# Side-chain replacements in a nanobody against Tai4

The target is Tai4, a type VI secretion system amidase immunity protein from Enterobacterales: MKIRLLILMLLITSQSWGRQQTPREQAKQMAEAACLFQYEVINSRFTLGFPEEKAIQTSTIILTNYLEKNKKIAGDKFLSSIQRNIISQLRELEVNKEAVQQLKSPPLDFKDKFLSSCNGMKTEQLEAMHVFD

The starting nanobody, numbered sequentially and not by an antibody scheme: EVQLVESGGGVVQPGRSLRLSCAASGFKFSHYALHWVRQAPGKGLEWIGNIHPFMGPIYNPSLKSLVTISRDDSTNTLYLQMNSLRAEDTAIYYCARSFIFSSEFDYWGKGTLVTVSS

Predicted structure:
């Protein structure tokens, strides 16, 4: 994923979000959306066993509902960027038999730990890009 | 300020075991994947395995029976246990960090030398 494209998409969407929030809060909200999508794709593809296309489709619906419930607007370019990154990651995971086996039957606390780690990492990444300064 | 410092290398006899450590600082240890990579003299980099905070370790299949990777979040330390060492395990061993589910390493340690020799 190109950092410049992500920055542009965040700037476009932040006109409806960012005037009422700090840069940290904006980065956290975007991180939460991206990480929720990544978790749902992994769960759909590996734990539930859906084909890649269906896993992406159903996870996109979940992401869209999340954004609507939280009164957030995401541009088409932001959604497309997230999808491209996740598709690349899925294909890398799929060739690793050990990873696939673990993700078919993940630990009970996998969702909570994944989202906590992903949210923290991605918030730091987005904040470091100075998109919201 | 991100630092990864490997230790525990040295000269060991064939057939023995060795545990390497990687002390991490300057970042939230529980937010990233950690990897072990080695480079034998005159050869390229060989990935040993990784470990994420939310699942068990993943190994290079050719090394899986010889190594164990673990992490201790209370001390921000990554470990590599190597057993039944052979001369071909002589290498510089590196600790590296990546984003979750990524094979692109953004920070590396300086490495620790392991020499397996009689």
């Amino acid at each position: 994923m190109k950092i410049r494209l992500l920055i542009l998409m965040l700037l476009i969407t932040s006109q409806s979000w960012g005037r009422q929030q700090t840069p940290r809060e904006q980065a956290k909200q975007m991180a939460e959306a991206a990480c929720l999508f990544q978790y749902e794709v992994i769960n759909s593809r590996f734990t539930l066993g859906f084909p890649e296309e269906k896993a992406i489709q159903t996870s996109t619906i979940i992401l869209t509902n999340y954004l609507e419930k939280n009164k957030k607007i995401a541009g088409d370019k932001f959604l497309s960027s997230i999808q491209r990154n996740i598709i690349s990651q899925l294909r890398e995971l799929e060739v690793n038999k050990e990873a696939v086996q673990q993700l078919k039957s993940p630990p009970l606390d996998f969702k909570d730990k994944f989202l906590s780690s992903c949210n923290g990492m991605k918030t730091e990444q987005l904040e470091a890009m100075h998109v919201f300064d | 300020e991100v630092q990864l410092v490997e230790s525990g290398g040295g000269v060991v006899q064939p057939g023995r075991s060795l545990r390497l450590s990687c002390a991490a600082s300057g970042f939230k240890f529980s937010h990233y994947a950690l990897h072990w990579v080695r480079q034998a003299p005159g050869k390229g980099l060989e990935w040993i395995g990784n470990i994420h905070p939310f699942m068990g370790p993943i190994y290079n299949p050719s090394l899986k029976s010889l190594v164990t990777i673990s992490r201790d979040d209370s001390t921000n330390t990554l470990y590599l246990q190597m057993n039944s060492l052979r001369a071909e395990d002589t290498a510089i061993y590196y600790c590296a960090r990546s984003f979750i589910f990524s094979s692109e390493f953004d920070y590396w340690g300086k490495g620790t030398l392991v020499t397996v020799s009689s």

Every structure and binding outcome here comes from prediction, not measurement.

## I100F

I100F is predicted to make the binder inferior to the starting design. In CDR3, Ile100 lies against the target's Ser117, Cys118 and Met121, and phenylalanine keeps those partners. Elsewhere, binder Tyr32 loses its hydrogen bond to target Glu124, and binder Phe54 leaves target Ser117, suggesting that the larger ring disturbs neighbouring loops in this background.

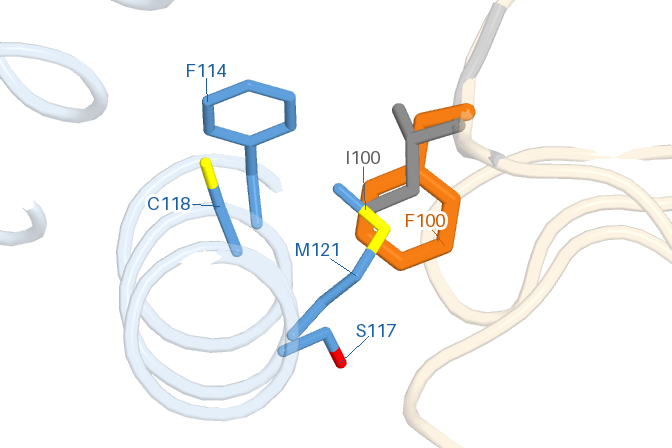
I100F beside Phe114, Ser117, Cys118 and Met121, with the old side chain gray, the new one orange and these target residues blue. In every panel, a dashed line is a polar contact in that particular model; the description keeps to bonds found in a majority of the models.

## F54R and I58L

F54R and I58L together yield a far looser predicted binder. In the starting CDR2, Phe54 nestles among the target's Phe110, Lys113, Phe114 and Ser117, while Ile58 rests on target Asn96 and Ala99. The variant cannot be placed reliably. Arginine plausibly suits an aromatic patch beside a lysine poorly, although I58L may contribute.

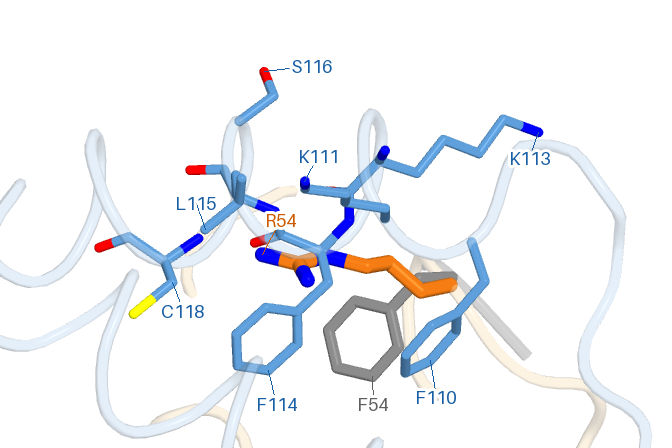
F54R laid onto the earlier pose, near target Phe110, Lys113 and Phe114.

## F54Y and M55G

In silico, F54Y with M55G should lower affinity sharply. Binder Met55 normally covers target Gln102 and Leu103. Glycine removes that side chain and may loosen CDR2, just as the neighbouring ring gains a hydroxyl. No dependable pose emerges to show which matters more.

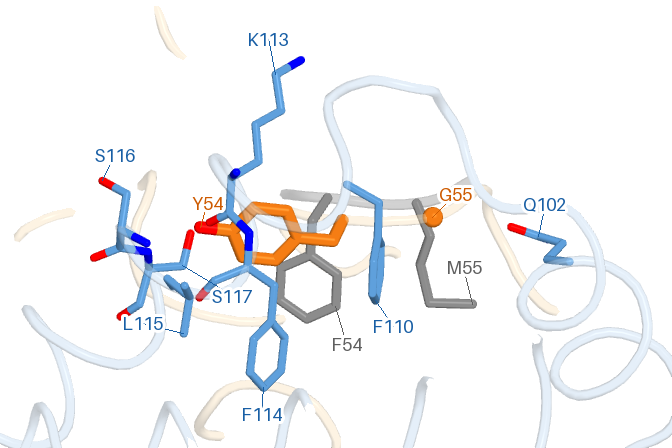
F54Y and M55G laid onto the earlier pose, near target Gln102, Phe110 and Phe114.

## M55W and F99W

M55W and F99W are predicted to make the binder far inferior to the start. Met55 in CDR2 meets target Gln102 and Leu103, and Phe99 in CDR3 meets target Met121 and Gln125. Tryptophan may be too bulky against either helical surface, but the variant's position is too uncertain to tell.

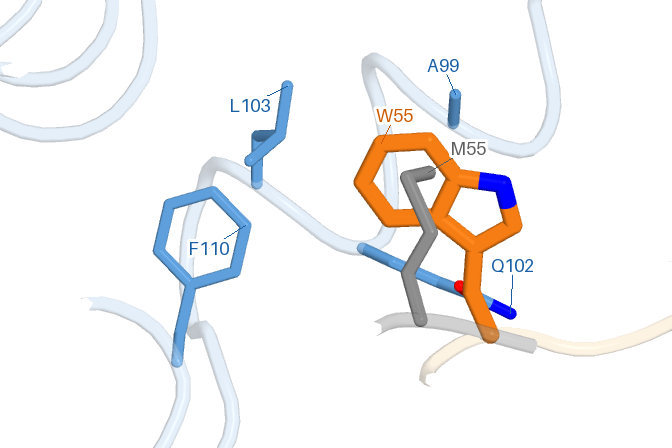
M55W with target Ala99, Gln102, Leu103 and Phe110.

## H31M and G56S

Applied together, H31M and G56S yield a much looser modelled binder. His31 in CDR1 lies over target Gly120 and Met121, and the backbone of binder Gly56 hydrogen-bonds to target Gln102. Losing the flat ring or restricting the glycine backbone could be responsible, though there is no trustworthy structure to check.

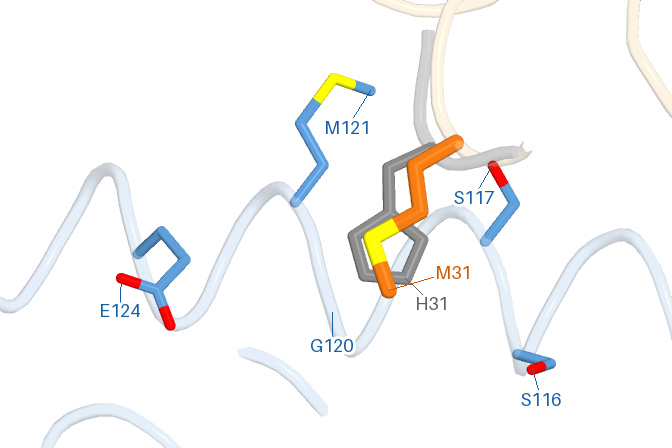
H31M with target Ser117, Gly120, Met121 and Glu124.

## F54Y

By computation, F54Y alone should lower affinity greatly. It adds only a hydroxyl to the ring facing target Phe110, Lys113, Phe114 and Ser117, yet the binder no longer docks convincingly. Burying a polar group in this largely nonpolar patch is a likely cost. The start remains the best design so far.

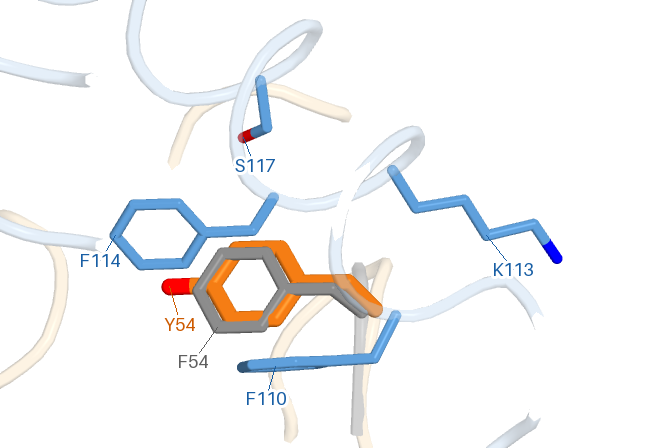
F54Y with target Phe110, Lys113, Phe114 and Ser117.

## F27S and E104R

F27S and E104R are predicted to make the binder superior to the start, and both are carried forward. Phe27 in CDR1 has no lasting target contact, whereas the small, polar Ser27 hydrogen-bonds to target Glu124. That glutamate also gains a bond to the backbone of binder Lys28 and packing from binder Tyr32, which now bonds to target Gln125. Neither residue at CDR3 position 104 touches Tai4 consistently, but the pairing leaves the credit unassigned.

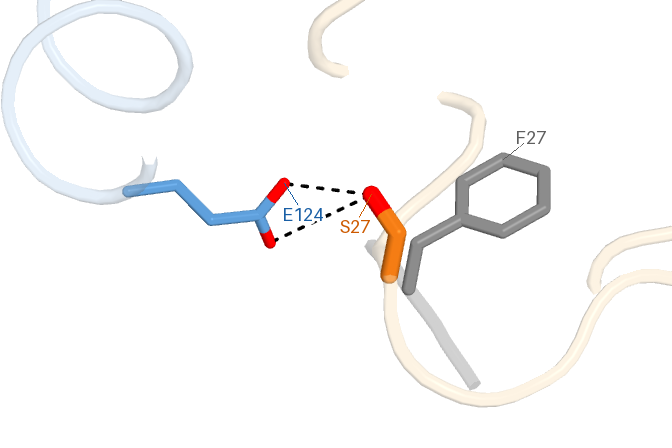
F27S with target Glu124.

## S27D and F54M

S27D and F54M yield a far looser predicted binder than the best design so far. Binder Asp27 loses the bond to target Glu124, plausibly through charge repulsion, and binder Lys28 trades its backbone bond there for a salt bridge. Binder Met54 still reaches target Phe110, Lys113 and Phe114 but offers no aromatic face. The backbone bond from binder Ser30 to target Ser117 also disappears.

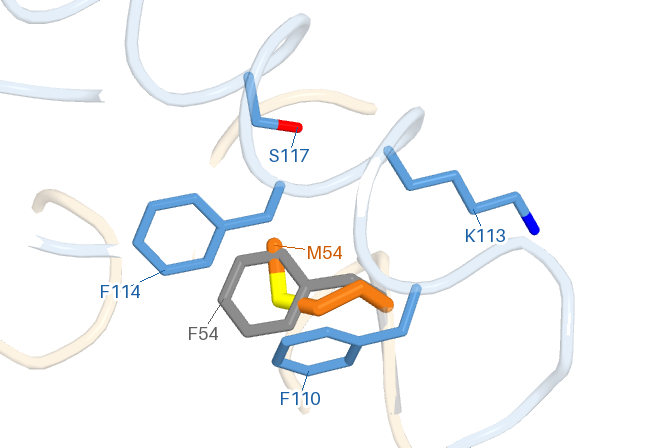
F54M with target Phe110, Lys113, Phe114 and Ser117.

## H31L and G56S

In silico, H31L with G56S should reduce affinity substantially. Binder Ser56 preserves the backbone bond to target Gln102, while binder Leu31 keeps target Gly120 but loses Met121. The binder's Ser30 and Tyr32 also lose their bonds to target Ser117 and Gln125, respectively. This hints that leucine seats CDR1 less well than a ring does, without clearing G56S.

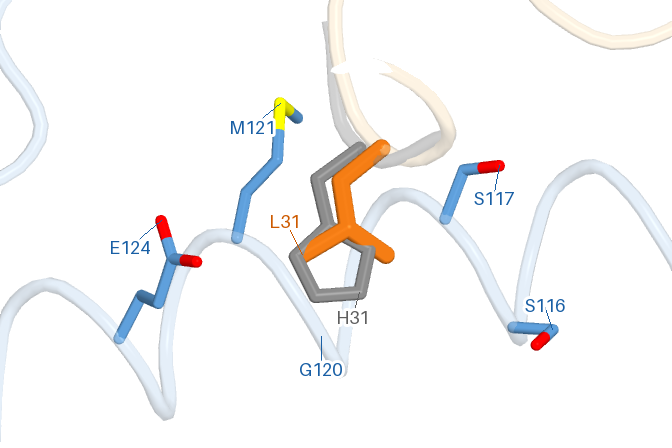
H31L with target Ser117, Gly120, Met121 and Glu124.

## G56K and I100F

G56K and I100F leave predicted binding about on par with the best design so far, and neither is kept. Binder Lys56 retains the backbone bond to target Gln102, so glycine seems dispensable, although binder Pro57 loses its own bond there. Binder Phe100 touches target Ser117 and Cys118 but gives up Phe114 and Met121. Binder Pro53 takes over from Phe54 against target Ser117.

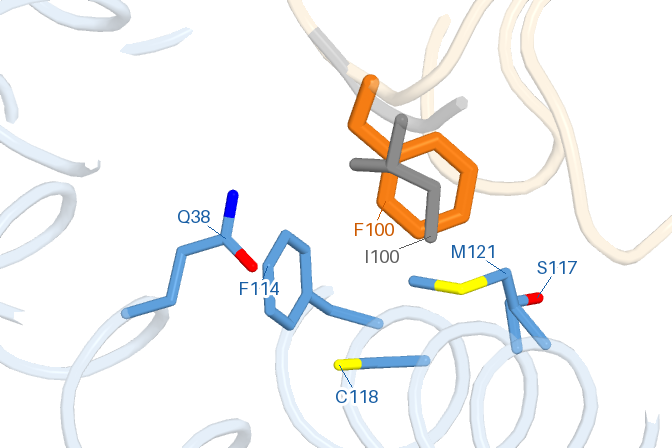
I100F with target Phe114, Ser117, Cys118 and Met121.

## F54M and S102E

F54M and S102E produce a much looser modelled binder. In CDR3, Ser102 only grazes target Glu92. Glu102 gains a hydrogen bond to target Gln89 but may be repelled by that nearby acid. Binder Met54 holds only target Phe110 and Lys113, and CDR1 loses bonds from Ser27 and Ser30 to target Glu124 and Ser117. Either replacement could be costly.

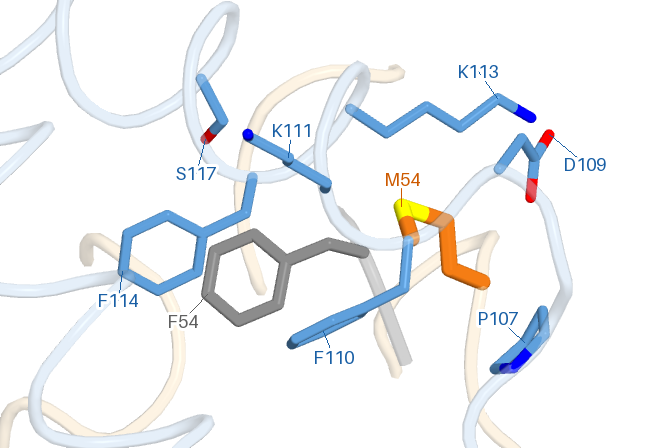
F54M with target Phe110, Lys113, Phe114 and Ser117.

## H31Y and I100F

By computation, H31Y with I100F should raise affinity, and both join the best design so far. Binder Tyr31 keeps histidine's contacts with target Gly120 and Met121 and extends to Ser117 and Glu124. A broad ring plausibly suits the flat spot that glycine leaves on a helix. Binder Phe100 lies against target Phe114, Ser117 and Cys118, losing Met121. Earlier designs with I100F show no gain, which points toward tyrosine, but H31Y is not tested alone.

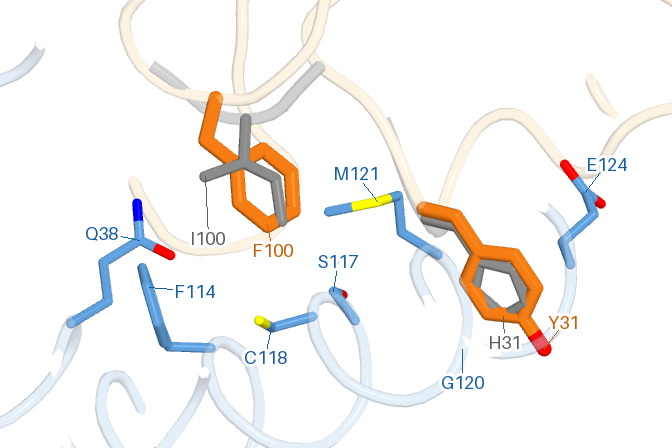
H31Y and I100F with target Phe114, Ser117, Cys118, Gly120, Met121 and Glu124.

## G56N and F101V

G56N and F101V are expected to make the binder far inferior to the best design so far. Phe101 in CDR3 reaches the target's hydrophobic Ile42 and Leu93. The shorter valine touches target Gln89 and Leu93, probably filling the space less well, even though binder Phe100 picks up Ile42. Binder Asn56 keeps its backbone bond to target Gln102, while the adjacent Pro57 does not.

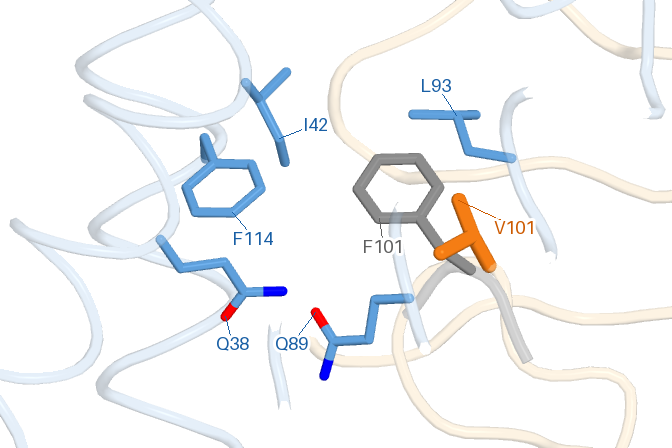
F101V with target Ile42, Gln89 and Leu93.

## S27G and Y31F

S27G and Y31F yield a looser predicted binder. Each removes a hydroxyl from CDR1. Gly27 cannot make serine's hydrogen bond and only brushes target Glu124, and Phe31 loses that glutamate while keeping target Ser117, Gly120 and Met121. Reduced engagement of Glu124 is the likely common thread.

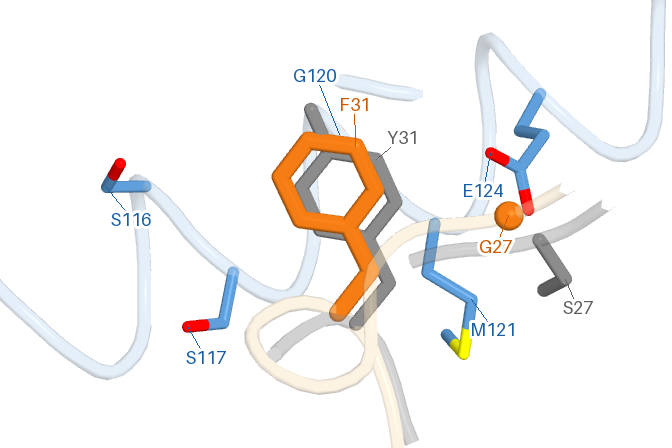
S27G and Y31F with target Ser117, Gly120, Met121 and Glu124.

## S102R

In silico, S102R should raise affinity, and it is carried forward. Where serine scarcely reaches target Glu92, the long, positive arginine forms a salt bridge with it. Arginine also hydrogen-bonds to target Asn85 and Ser88 and lies along Ser88 and Gln89. Nearby, binder Phe100 gains a backbone bond to target Gln89, and binder Phe101 adds contacts with target Gln89 and Leu103. This gain belongs to one replacement, which appears to anchor CDR3 along the helix.

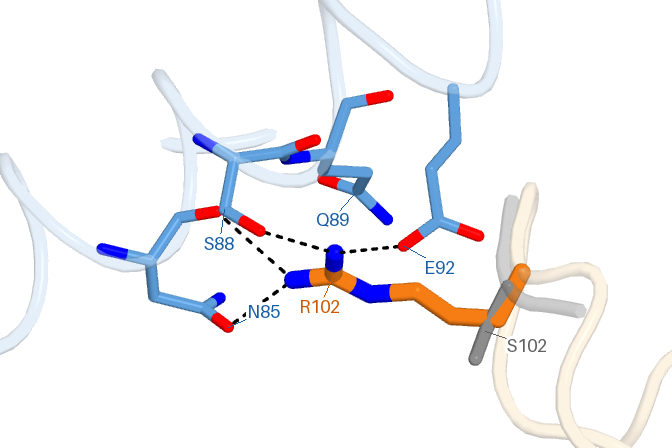
S102R with target Asn85, Ser88, Gln89 and Glu92.

## R104L

R104L is predicted to make the binder far inferior to the best design so far. Neither side chain contacts Tai4 steadily, so direct contacts do not explain this. The binder's Phe100, Phe101 and Arg102 lose interactions with target Gln89, Leu103 and the Asn85 backbone, respectively. Arg104 may therefore support the shape of CDR3 or supply favorable charge.

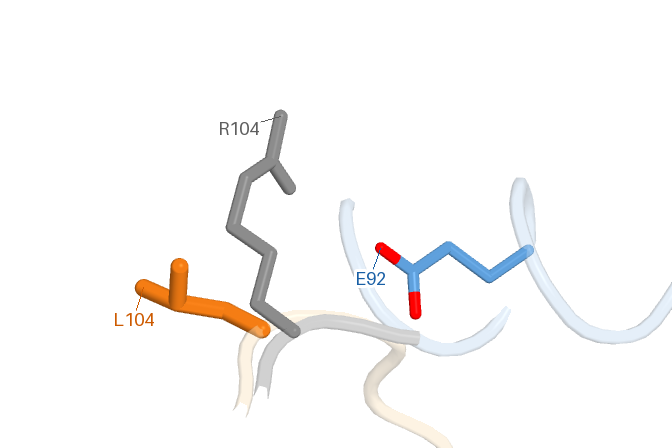
R104L with target Glu92.

## F54Y

F54Y, applied to the best design so far, yields a looser modelled binder. This time a pose is resolved, with binder Tyr54 against target Phe110, Lys113, Phe114 and additionally Ser117. Some neighbouring contacts are gained, but the binder's Ser30 and Phe100 lose backbone bonds to target Ser117 and Gln89. The hydroxyl again seems unwelcome, though less so than in the starting design.

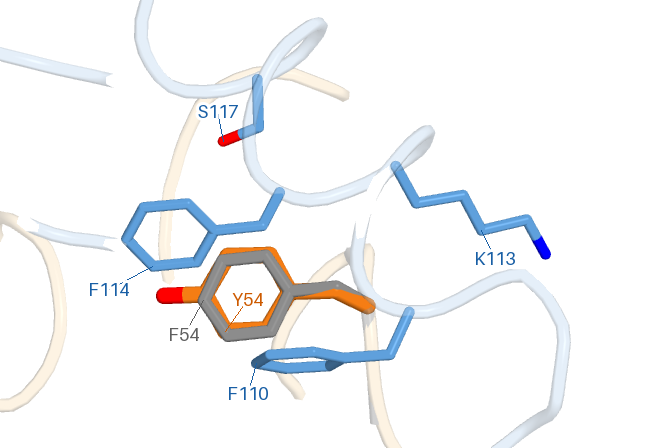
F54Y with target Phe110, Lys113, Phe114 and Ser117.

## K28T and Y31L

By computation, K28T with Y31L should lower affinity sharply. Binder Lys28 bonds to target Glu124 through its backbone, and binder Tyr31 covers target Gly120, Met121 and Glu124. The variant has no reliable placement. Loss of the ring would fit the earlier leucine and methionine designs at position 31, but threonine may also matter.

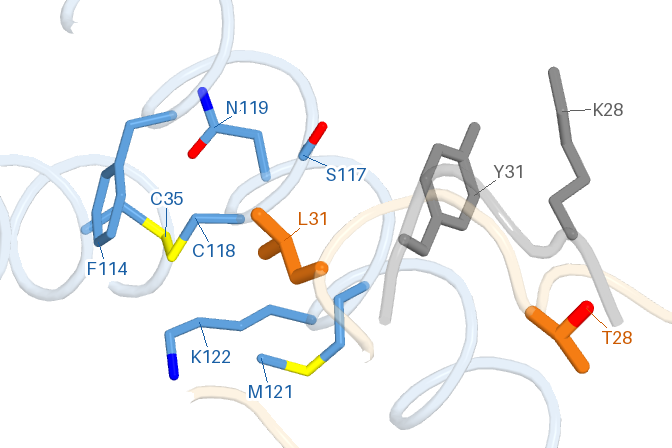
K28T and Y31L laid onto the earlier pose, near target Ser117, Cys118 and Met121.

## F27S, H31Y, I100F, S102R and E104R together

The best design overall has a confidently modelled interface and is predicted to bind far better than the start: EVQLVESGGGVVQPGRSLRLSCAASGSKFSYYALHWVRQAPGKGLEWIGNIHPFMGPIYNPSLKSLVTISRDDSTNTLYLQMNSLRAEDTAIYYCARSFFFRSRFDYWGKGTLVTVSS

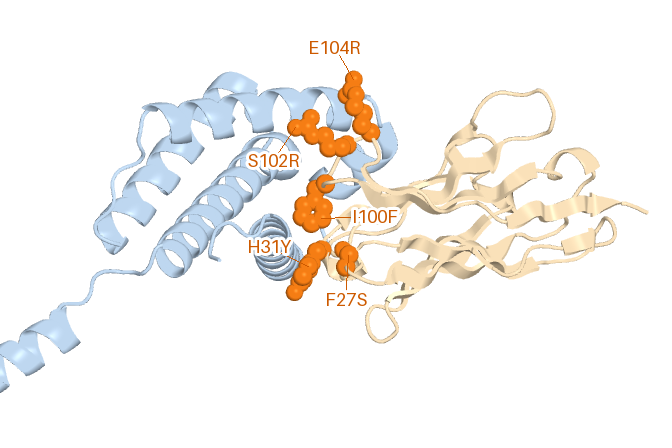
The whole final complex, with Tai4 pale blue, the binder pale orange and side chains that differ from the start as orange spheres.

## What Tai4 wants from a binder

The predictions favor an aromatic core with polar anchors around it. Binder Phe54 meets the target's Phe110 and Phe114, and binder Phe101 covers target Ile42 and Leu93. The binder's Met55, Ile58, Phe99 and Phe100 add nonpolar packing, although phenylalanine at 100 shows no advantage by itself.

In CDR1, they favor serine at 27 and a ring at 31, preferably tyrosine, which join Tyr32 around target Glu124. In CDR3, they favor arginine at 102, facing target Asn85, Ser88 and Glu92, and arginine at 104 despite its lack of steady contact.

The clearest replacements to avoid are tyrosine at binder position 54 and leucine at 104, each predicted to weaken binding alone. Paired replacements also argue, less directly, against methionine or arginine at 54, nonaromatic residues at 31, acids at 27 or 102, valine at 101, and glycine or tryptophan at 55.